The target was the protein GrpE from Pseudomonadota.

Target sequence: MASDPTAGGAPADMPADADPSLDIPPKPESAAELQQLVDQLQAEKADLQDKQLRALAEAQNVRRRAQQDIEKERKFGIERFARDALSVADNLGRALSALPADLEAVDPALRNVIVGVQATERELQSVLERHGVTRVEALGQPFNAEFHQAMMEVEDSTVPTGTIVQELVPGYLLAGRLLRAAMVAVSKGGPAVRAPSNEN

Starting nanobody, numbered sequentially along the chain: QLQLVESGGGLVQAGGSMRLSCAASGTNPLPAMGWHRQAPGKQRELVAKIMDDSPSYPDSVKGRFTISRDNTKNTVYLQMNSLKVEDTAVYYCAARRSYLGPEYYWGQGTQVTVSS

The two are predicted to dock like this:
């Protein structure tokens, strides 16, 4: 088999992503030169395989973080909107609380409008709950600074001191996290708070 | 405006049963009604609530107490079975006139005393 002559010269300038290891080397003239080429190609292959594994691991880490961020946005991404919507809920609930107890005494045309608004309030409450916006328990509960904000104290000797006796503004949770504290009136001048762990 | 009138309290022996009633003024169904109790030296606690037709109870009374309501009479009931001395308290009816509003109306309370 005839040997080819050694071809000299580097290829012309390549785009910036060109890899010099892709140049065609001259034909080896001895078994030693052939072995050196084999060793070089094997080292380059191992280096590229290592870079590939590191790039794959990095891509998996980025994907995992992106999934975590998406899950956080699904739960809490509506926080600002939900907080702004609470004033609408407050005004609607307050308006309907002012209605007479017996709507049959109200003019029939006005009664139909009021019934429609009551249905709207019920739907808004249902929408809030479906999106994870739930009401904070307040009335009758002991005051808890994690969920309640005390706006005033009221003399009430019929309940232990520190009991919520009035809910002034409803509080809400978003997916179990506080969205807005309930603004409440707490009692004073009542019996001492019962000691914890008073099991029989 | 909204007035709640409780009835049915009194003295009962342990293991017995008692039914409380609370009638609300007006003819329109209320979004939520419920019962709270306050024993001597304890905080007032919820023992039953019903929102529309969905009742809920704390563990201390679950399985023994049942809340129900008659929307045609705007009345809520609390059936208390297997009564214990620890159930001795003043029982208060409570109601709301809106789903989202803060207003909460209380009855005057009715005494329930469970003797051994």
């Amino acid at each position: 088999m005839a040997s080819d002559p050694t071809a000299g010269g580097a290829p012309a300038d390549m785009p910036a992503d060109a890899d010099p290891s892709l140049d065609i080397p001259p034909k080896p003239e001895s078994a030693a030169e052939l072995q050196q080429l084999v060793d070089q190609l094997q080292a380059e292959k191992a280096d590229l395989q290592d870079k590939q594994l590191r790039a794959l691991a990095e891509a998996q880490n980025v994907r995992r973080r992106a999934q975590q961020d998406i899950e956080k946005e699904r739960k809490f991404g509506i926080e600002r909107f939900a907080r702004d919507a609470l004033s609408v809920a407050d005004n609607l609930g307050r308006a309907l609380s002012a209605l007479p107890a017996d709507l049959e005494a109200v003019d029939p045309a006005l009664r139909n409008v009021i019934v429609g608004v009551q249905a709207t309030e019920r739907e808004l409450q249902s929408v809030l709950e479906r999106h994870g916006v739930t009401r904070v328990e307040a009335l009758g509960q002991p005051f808890n600074a994690e969920f309640h904000q005390a706006m005033m104290e009221v003399e009430d000797s019929t309940v232990p001191t520190g009991t919520i006796v009035q809910e002034l503004v409803p509080g809400y949770l978003l997916a179990g996290r506080l969205l807005r504290a309930a603004m409440v009136a707490v009692s004073k001048g009542g019996p001492a708070v019962r000691a914890p762990s008073n099991e029989n | 405006q909204l007035q709640l009138v409780e009835s049915g309290g009194g003295l009962v022996q342990a293991g017995g049963s008692m039914r409380l009633s609370c009638a609300a003024s007006g003819t329109n169904p209320l979004p939520a009604m419920g019962w709270h109790r306050q024993a001597p030296g304890k905080q007032r606690e919820l023992v039953a609530k019903i929102m529309d037709d969905s009742p809920s109870y704390p563990d201390s009374v679950k399985g023994r107490f049942t809340i129900s309501r008659d929307n045609t009479k705007n009345t809520v009931y609390l059936q208390m079975n297997s009564l214990k001395v620890e159930d001795t308290a003043v029982y208060y009816c409570a109601a709301r006139r809106s789903y989202l509003g803060p207003e909460y109306y209380w009855g005057q309370g009715t005494q329930v005393t469970v003797s051994s």

All structures and outcomes reflect a computational prediction of the interface rather than a laboratory measurement.

## Mutant 1: G26Y

Binder Gly26 in CDR1, which only grazed target Ala101 and Asp102, was replaced with tyrosine. The predicted effect of G26Y was a large loss in affinity. The mutant could not be placed reliably on GrpE, and the starting design remained the current lead. The loop may have needed glycine's flexibility or lacked room for a ring.

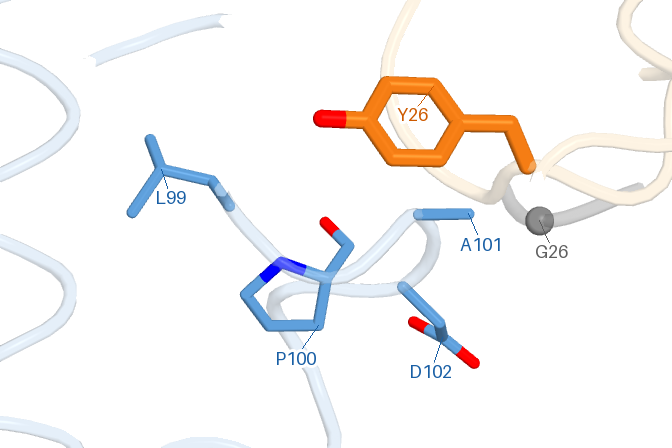
G26Y overlaid on the earlier pose near target Leu99 to Asp102, with the old residue gray, the new one orange and target residues blue. The close-ups each come from a single predicted structure, whose polar contacts are dashed; the text counts only contacts that most of the models share.

## Mutant 2: L100H

Histidine replaced binder Leu100 in CDR3, which lay against target Ala89, Glu121, Leu124 and Gln125 and hydrogen-bonded to Glu121 through its backbone. Once L100H was made, the binder was predicted to grip the target more tightly, and this mutant became the current lead.

His100 kept those contacts, reached target Tyr172 and added side-chain hydrogen bonds to Glu121 and Gln125. Binder Thr27 also gained a backbone hydrogen bond with target Ala101. Histidine probably suited this partly polar site because it could both fill space and bond to the surrounding side chains.

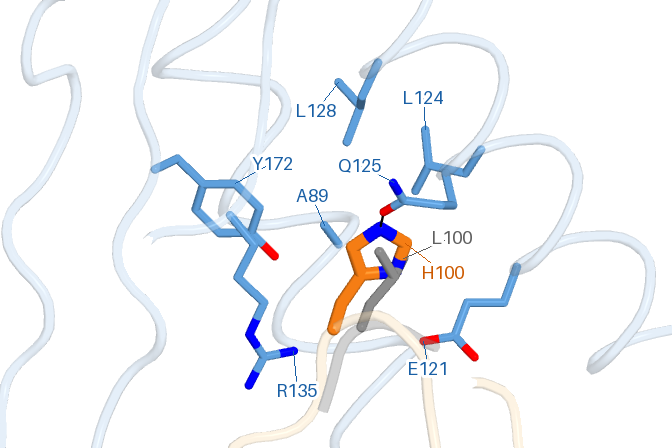
L100H among target Ala89, Glu121, Leu124, Gln125 and Tyr172.

## Mutant 3: S98A

Binder Ser98 in CDR3 was changed to alanine. The serine rested on target Gly93 and Leu96 and hydrogen-bonded to Ser97 and the Gly93 backbone. In the S98A mutant, predicted recognition of the target was far poorer than in the current lead. No dependable binding mode emerged. Because alanine lacks only the hydroxyl, its hydrogen bonds probably helped anchor the loop.

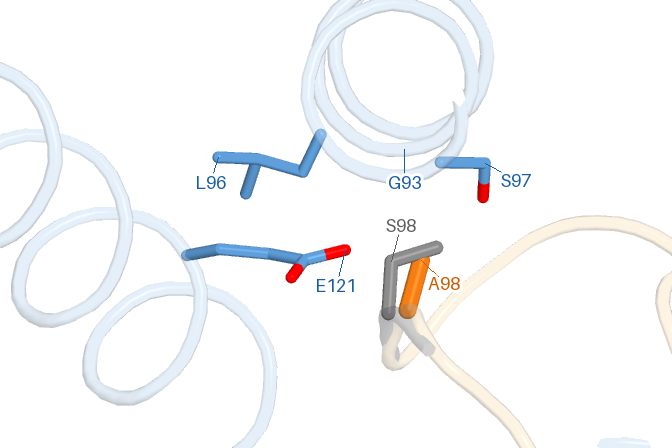
S98A overlaid on the earlier pose beside target Gly93, Leu96 and Ser97.

## Mutant 4: H100Y and G101S

Tyrosine replaced binder His100, which bonded to target Glu121 and Gln125, and serine replaced Gly101, whose backbone bonded to target Arg135. Assessed against the target, the double mutant showed a large loss in computed affinity relative to the current lead. Its placement was uncertain. Either larger side chain could have crowded the loop, but their effects were not separable.

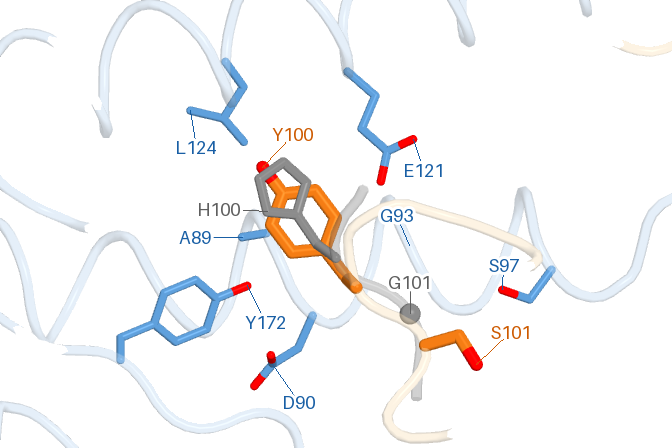
H100Y and G101S overlaid on the earlier pose near target Ala89, Glu121, Leu124 and Tyr172.

## Mutant 5: H100F

Binder His100, seated among target Ala89, Glu121, Leu124, Gln125 and Tyr172, was changed to phenylalanine. The prediction for H100F pointed to much lower affinity than that of the current lead. No well-defined complex was obtained. Phenylalanine cannot reproduce histidine's side-chain hydrogen bonds, but neither could the better-tolerated leucine, so its larger, rigid ring probably also fitted poorly.

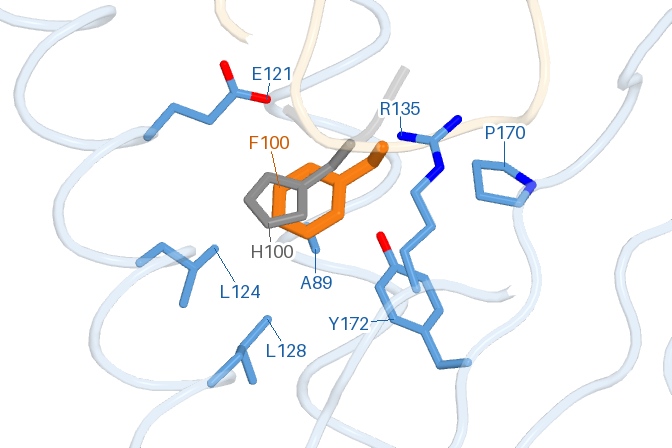
H100F overlaid on the earlier pose among target Ala89, Glu121, Leu124 and Tyr172.

## Mutant 6: S98M

Methionine replaced binder Ser98, the hydrogen-bonding partner of target Gly93 and Ser97. With S98M in place, the binder was expected to hold the target far more loosely than the current lead did. Its contacts could not be assigned reliably. Together with S98A, this suggested that a nonpolar side chain, short or long, could not stand in for the hydroxyl.

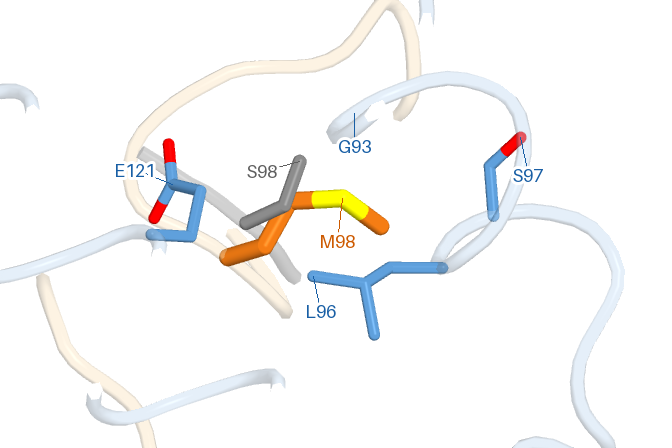
S98M beside target Gly93, Leu96, Ser97 and Glu121.

## Mutant 7: S98N and H100S

Binder Ser98, bonded to target Gly93 and Ser97, became asparagine, while His100, in the site around target Glu121, became serine. In this mutant, modelled recognition of GrpE was poorer, and the current lead was retained.

Asn98 preserved the serine's hydrogen bonds and also touched target Glu121. Ser100 still bonded to target Glu121 and Gln125 but no longer packed against Leu124, Gln125 or Tyr172. The lost packing was a plausible cause, although a cost from asparagine could not be excluded.

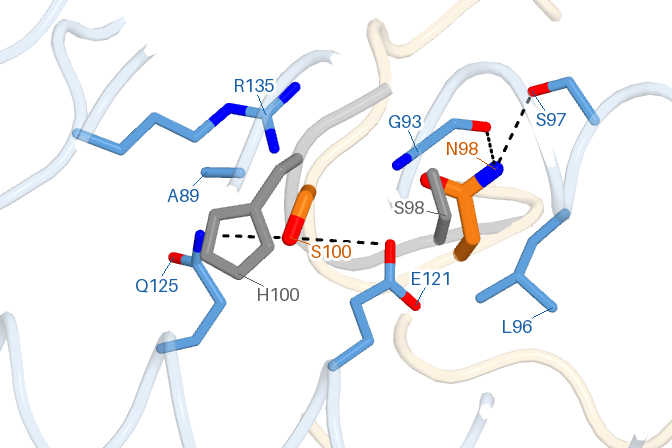
S98N and H100S near target Ala89, Gly93, Ser97, Glu121 and Gln125.

## Mutant 8: P102S

Serine replaced binder Pro102 in CDR3, which in the current lead made only marginal contact with target Arg135, Glu167, Leu168 and Pro170. Evaluated against the target, P102S gave essentially no change in predicted affinity and was not adopted at this step.

Ser102 lay against target Glu167 and Pro170 and hydrogen-bonded to the Leu168 backbone. Binder Gln38 gained a bond to the backbone of target Thr158, while binder Trp106 lost contact with target Gly140. These gains may have been offset by the lost packing or a more flexible loop.

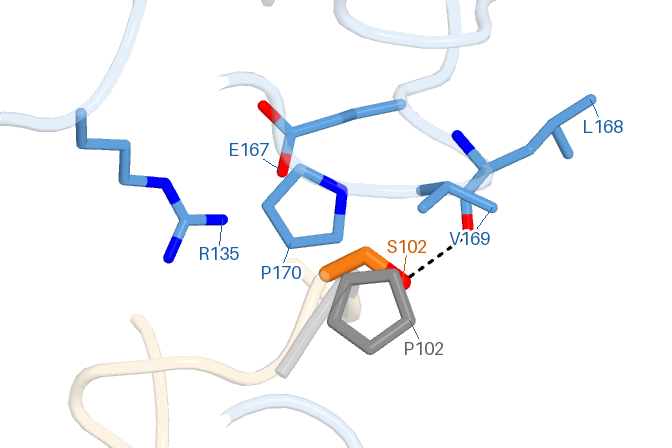
P102S beside target Arg135, Glu167, Leu168 and Pro170.

## Mutant 9: R97K and P102S

Lysine replaced binder Arg97 in CDR3, which touched target Ser97 and hydrogen-bonded to the backbones of Leu99 and Pro100. Binder Pro102, lightly touching the region around target Leu168, again became serine. The predicted effect of the pair was a gain in affinity, and both substitutions entered the current lead.

Lys97 kept the contacts with target Ser97 and Leu99 but lost the bond to Pro100, and the changes seen with P102S recurred. Since P102S alone had been neutral, lysine probably supplied the benefit, by itself or together with Ser102. The contacts did not explain why.

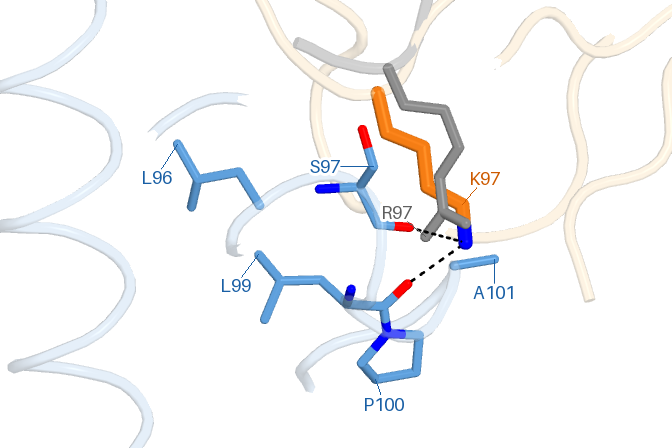
R97K beside target Ser97, Leu99 and Pro100.

## Mutant 10: S98D and Y105L

Aspartate replaced binder Ser98, bonded to target Gly93 and Ser97, and leucine replaced CDR3 Tyr105, which brushed target Ser97. Once both substitutions were made, the binder was predicted to grip far more weakly than the current lead. It adopted no reliable orientation. Charged aspartate cannot donate a hydrogen bond to a backbone carbonyl as serine can, which may have mattered, but Y105L could also have contributed.

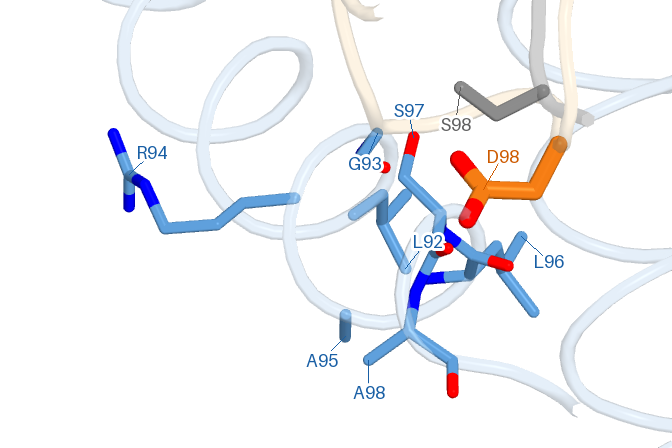
S98D overlaid on the earlier pose near target Gly93, Leu96 and Ser97.

## Mutant 11: Y105Q

Binder Tyr105, with its glancing contact to target Ser97, was changed to glutamine. In the Y105Q mutant, predicted recognition was poorer than in the current lead. Gln105 made no persistent target contact, although binder Ser98 gained packing against target Leu96. The contacts did not account for the decline; the aromatic ring may have supported the shape of CDR3.

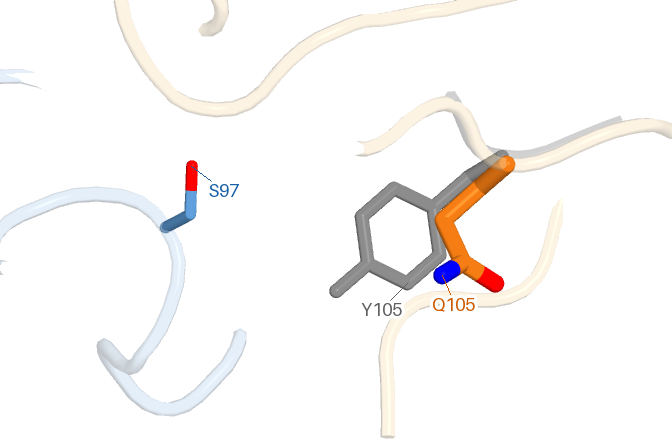
Y105Q near target Ser97.

## Mutant 12: H100F

Phenylalanine again replaced binder His100, now alongside Lys97 and Ser102. The histidine had retained its packing and its bonds to target Glu121 and Gln125. Assessed against GrpE, this mutant showed a large loss in computed affinity relative to the current lead. It again lacked a trustworthy binding geometry, consistent with a site poorly suited to a large nonpolar ring.

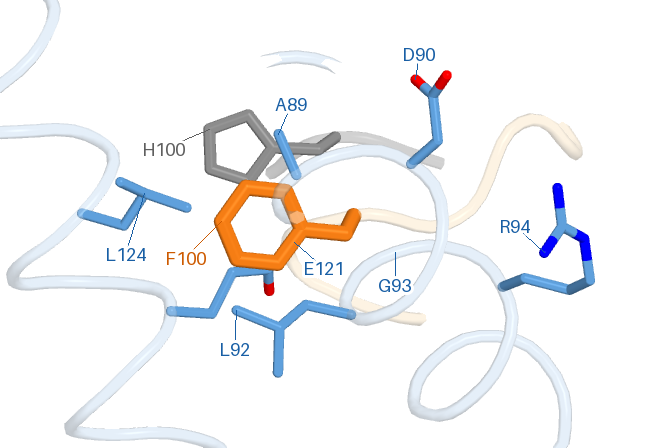
H100F overlaid on the earlier pose near target Ala89, Gly93, Glu121 and Leu124.

## Mutant 13: Y99F and H100Y

Binder Tyr99 became phenylalanine, and His100, bonded to target Glu121 and Gln125, became tyrosine. Tyr99 had lain against target Glu121, Arg122 and Gln125, with its backbone bonded to Glu121 and Arg135. The prediction for the pair indicated affinity far below that of the current lead.

No convincing complex resulted. Both mutants carrying Tyr100 had fared like those with Phe100, suggesting that ring size mattered, but removal of the Tyr99 hydroxyl was not tested alone.

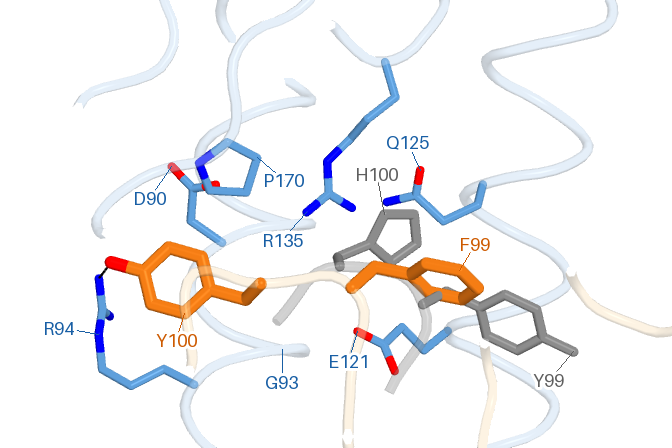
Y99F and H100Y near target Gly93, Glu121, Gln125 and Arg135.

## Mutant 14: S98D and Y99P

Aspartate replaced binder Ser98, the partner of target Gly93 and Ser97, and proline replaced Tyr99, whose backbone bonded to target Glu121 and Arg135. With both in place, the binder was expected to hold GrpE much more loosely than the current lead did.

Its position on the target was unresolved. Proline removes the aromatic ring and the backbone amide hydrogen, while aspartate exchanges a hydroxyl for a charge. Either could have disrupted this closely bonded stretch.

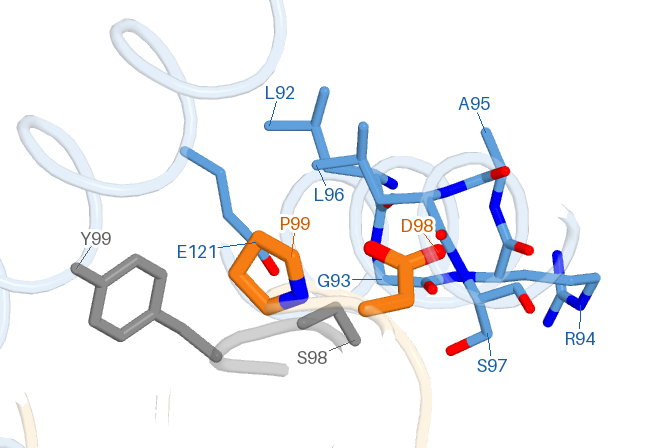
S98D and Y99P overlaid on the earlier pose near target Gly93, Ser97 and Glu121.

## Mutant 15: A32V

Valine replaced binder Ala32 in CDR1, which had no sustained contact with GrpE. In the A32V mutant, predicted recognition was far better, and it became the current lead.

Val32 also made no lasting target contact. Elsewhere, binder Leu2 gained packing against target Ala101, and binder Gln43 left target Pro142 to touch Thr163 and bond to the Gln141 backbone. Binder Gln38 lost its bond to target Thr158, and binder Trp106 its contact with target Leu139. Valine may have improved packing within the nanobody and repositioned its loops, but these exchanges did not clearly explain so large a gain.

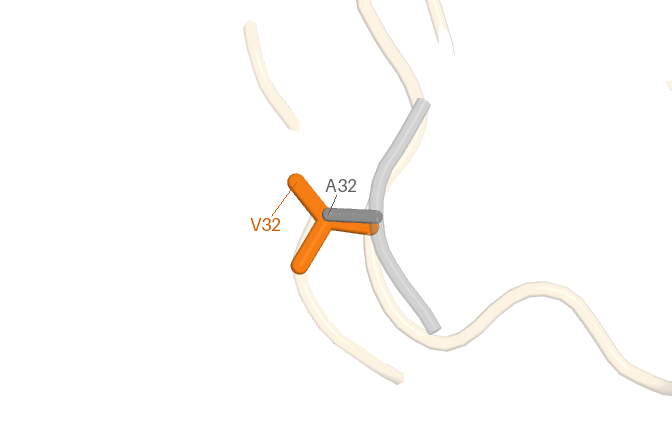
A32V, with no target residue close enough to be drawn.

## Final design and target preferences

The best design overall carried A32V, R97K, L100H and P102S, and was predicted to bind far better than the starting nanobody, with a confidently modelled interface.

Final sequence: QLQLVESGGGLVQAGGSMRLSCAASGTNPLPVMGWHRQAPGKQRELVAKIMDDSPSYPDSVKGRFTISRDNTKNTVYLQMNSLKVEDTAVYYCAARKSYHGSEYYWGQGTQVTVSS

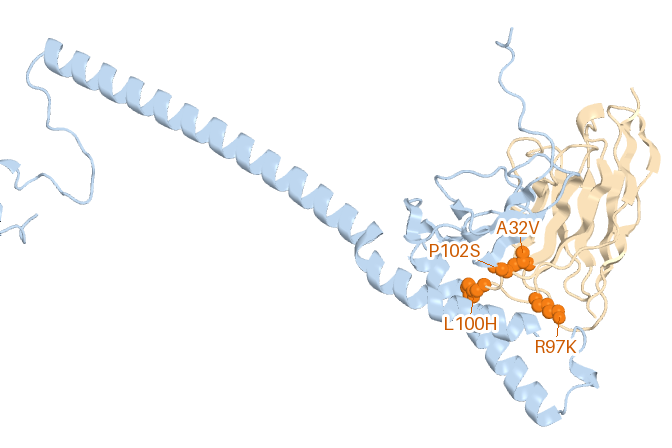
The whole final complex, with the target pale blue, the binder pale orange and side chains that differ from the start shown as orange spheres.

The predictions favored an interface carried by binder residues 97 to 101 of CDR3. Ser98 supplied a small hydrogen-bond donor for target Gly93 and Ser97. His100 combined packing with polar bonds to target Glu121 and Gln125, while the backbones of Tyr99 and Gly101 engaged target Arg135. Supporting contacts, not tested by substitution, included binder Thr27 and Asn28 around target Ala101 to Leu103, and a salt bridge from binder Lys49 to target Glu137.

The predictions also favored lysine at binder position 97 when paired with Ser102, along with Gly26, Val32 and Tyr105, despite little or no direct contact from those three. They disfavored tyrosine at 26, glutamine at 105, nonpolar side chains at 98 and phenylalanine at 100. Aspartate at 98, replacements of Tyr99 or Gly101, and tyrosine or serine at 100 also appeared best avoided, although that evidence came only from double mutants.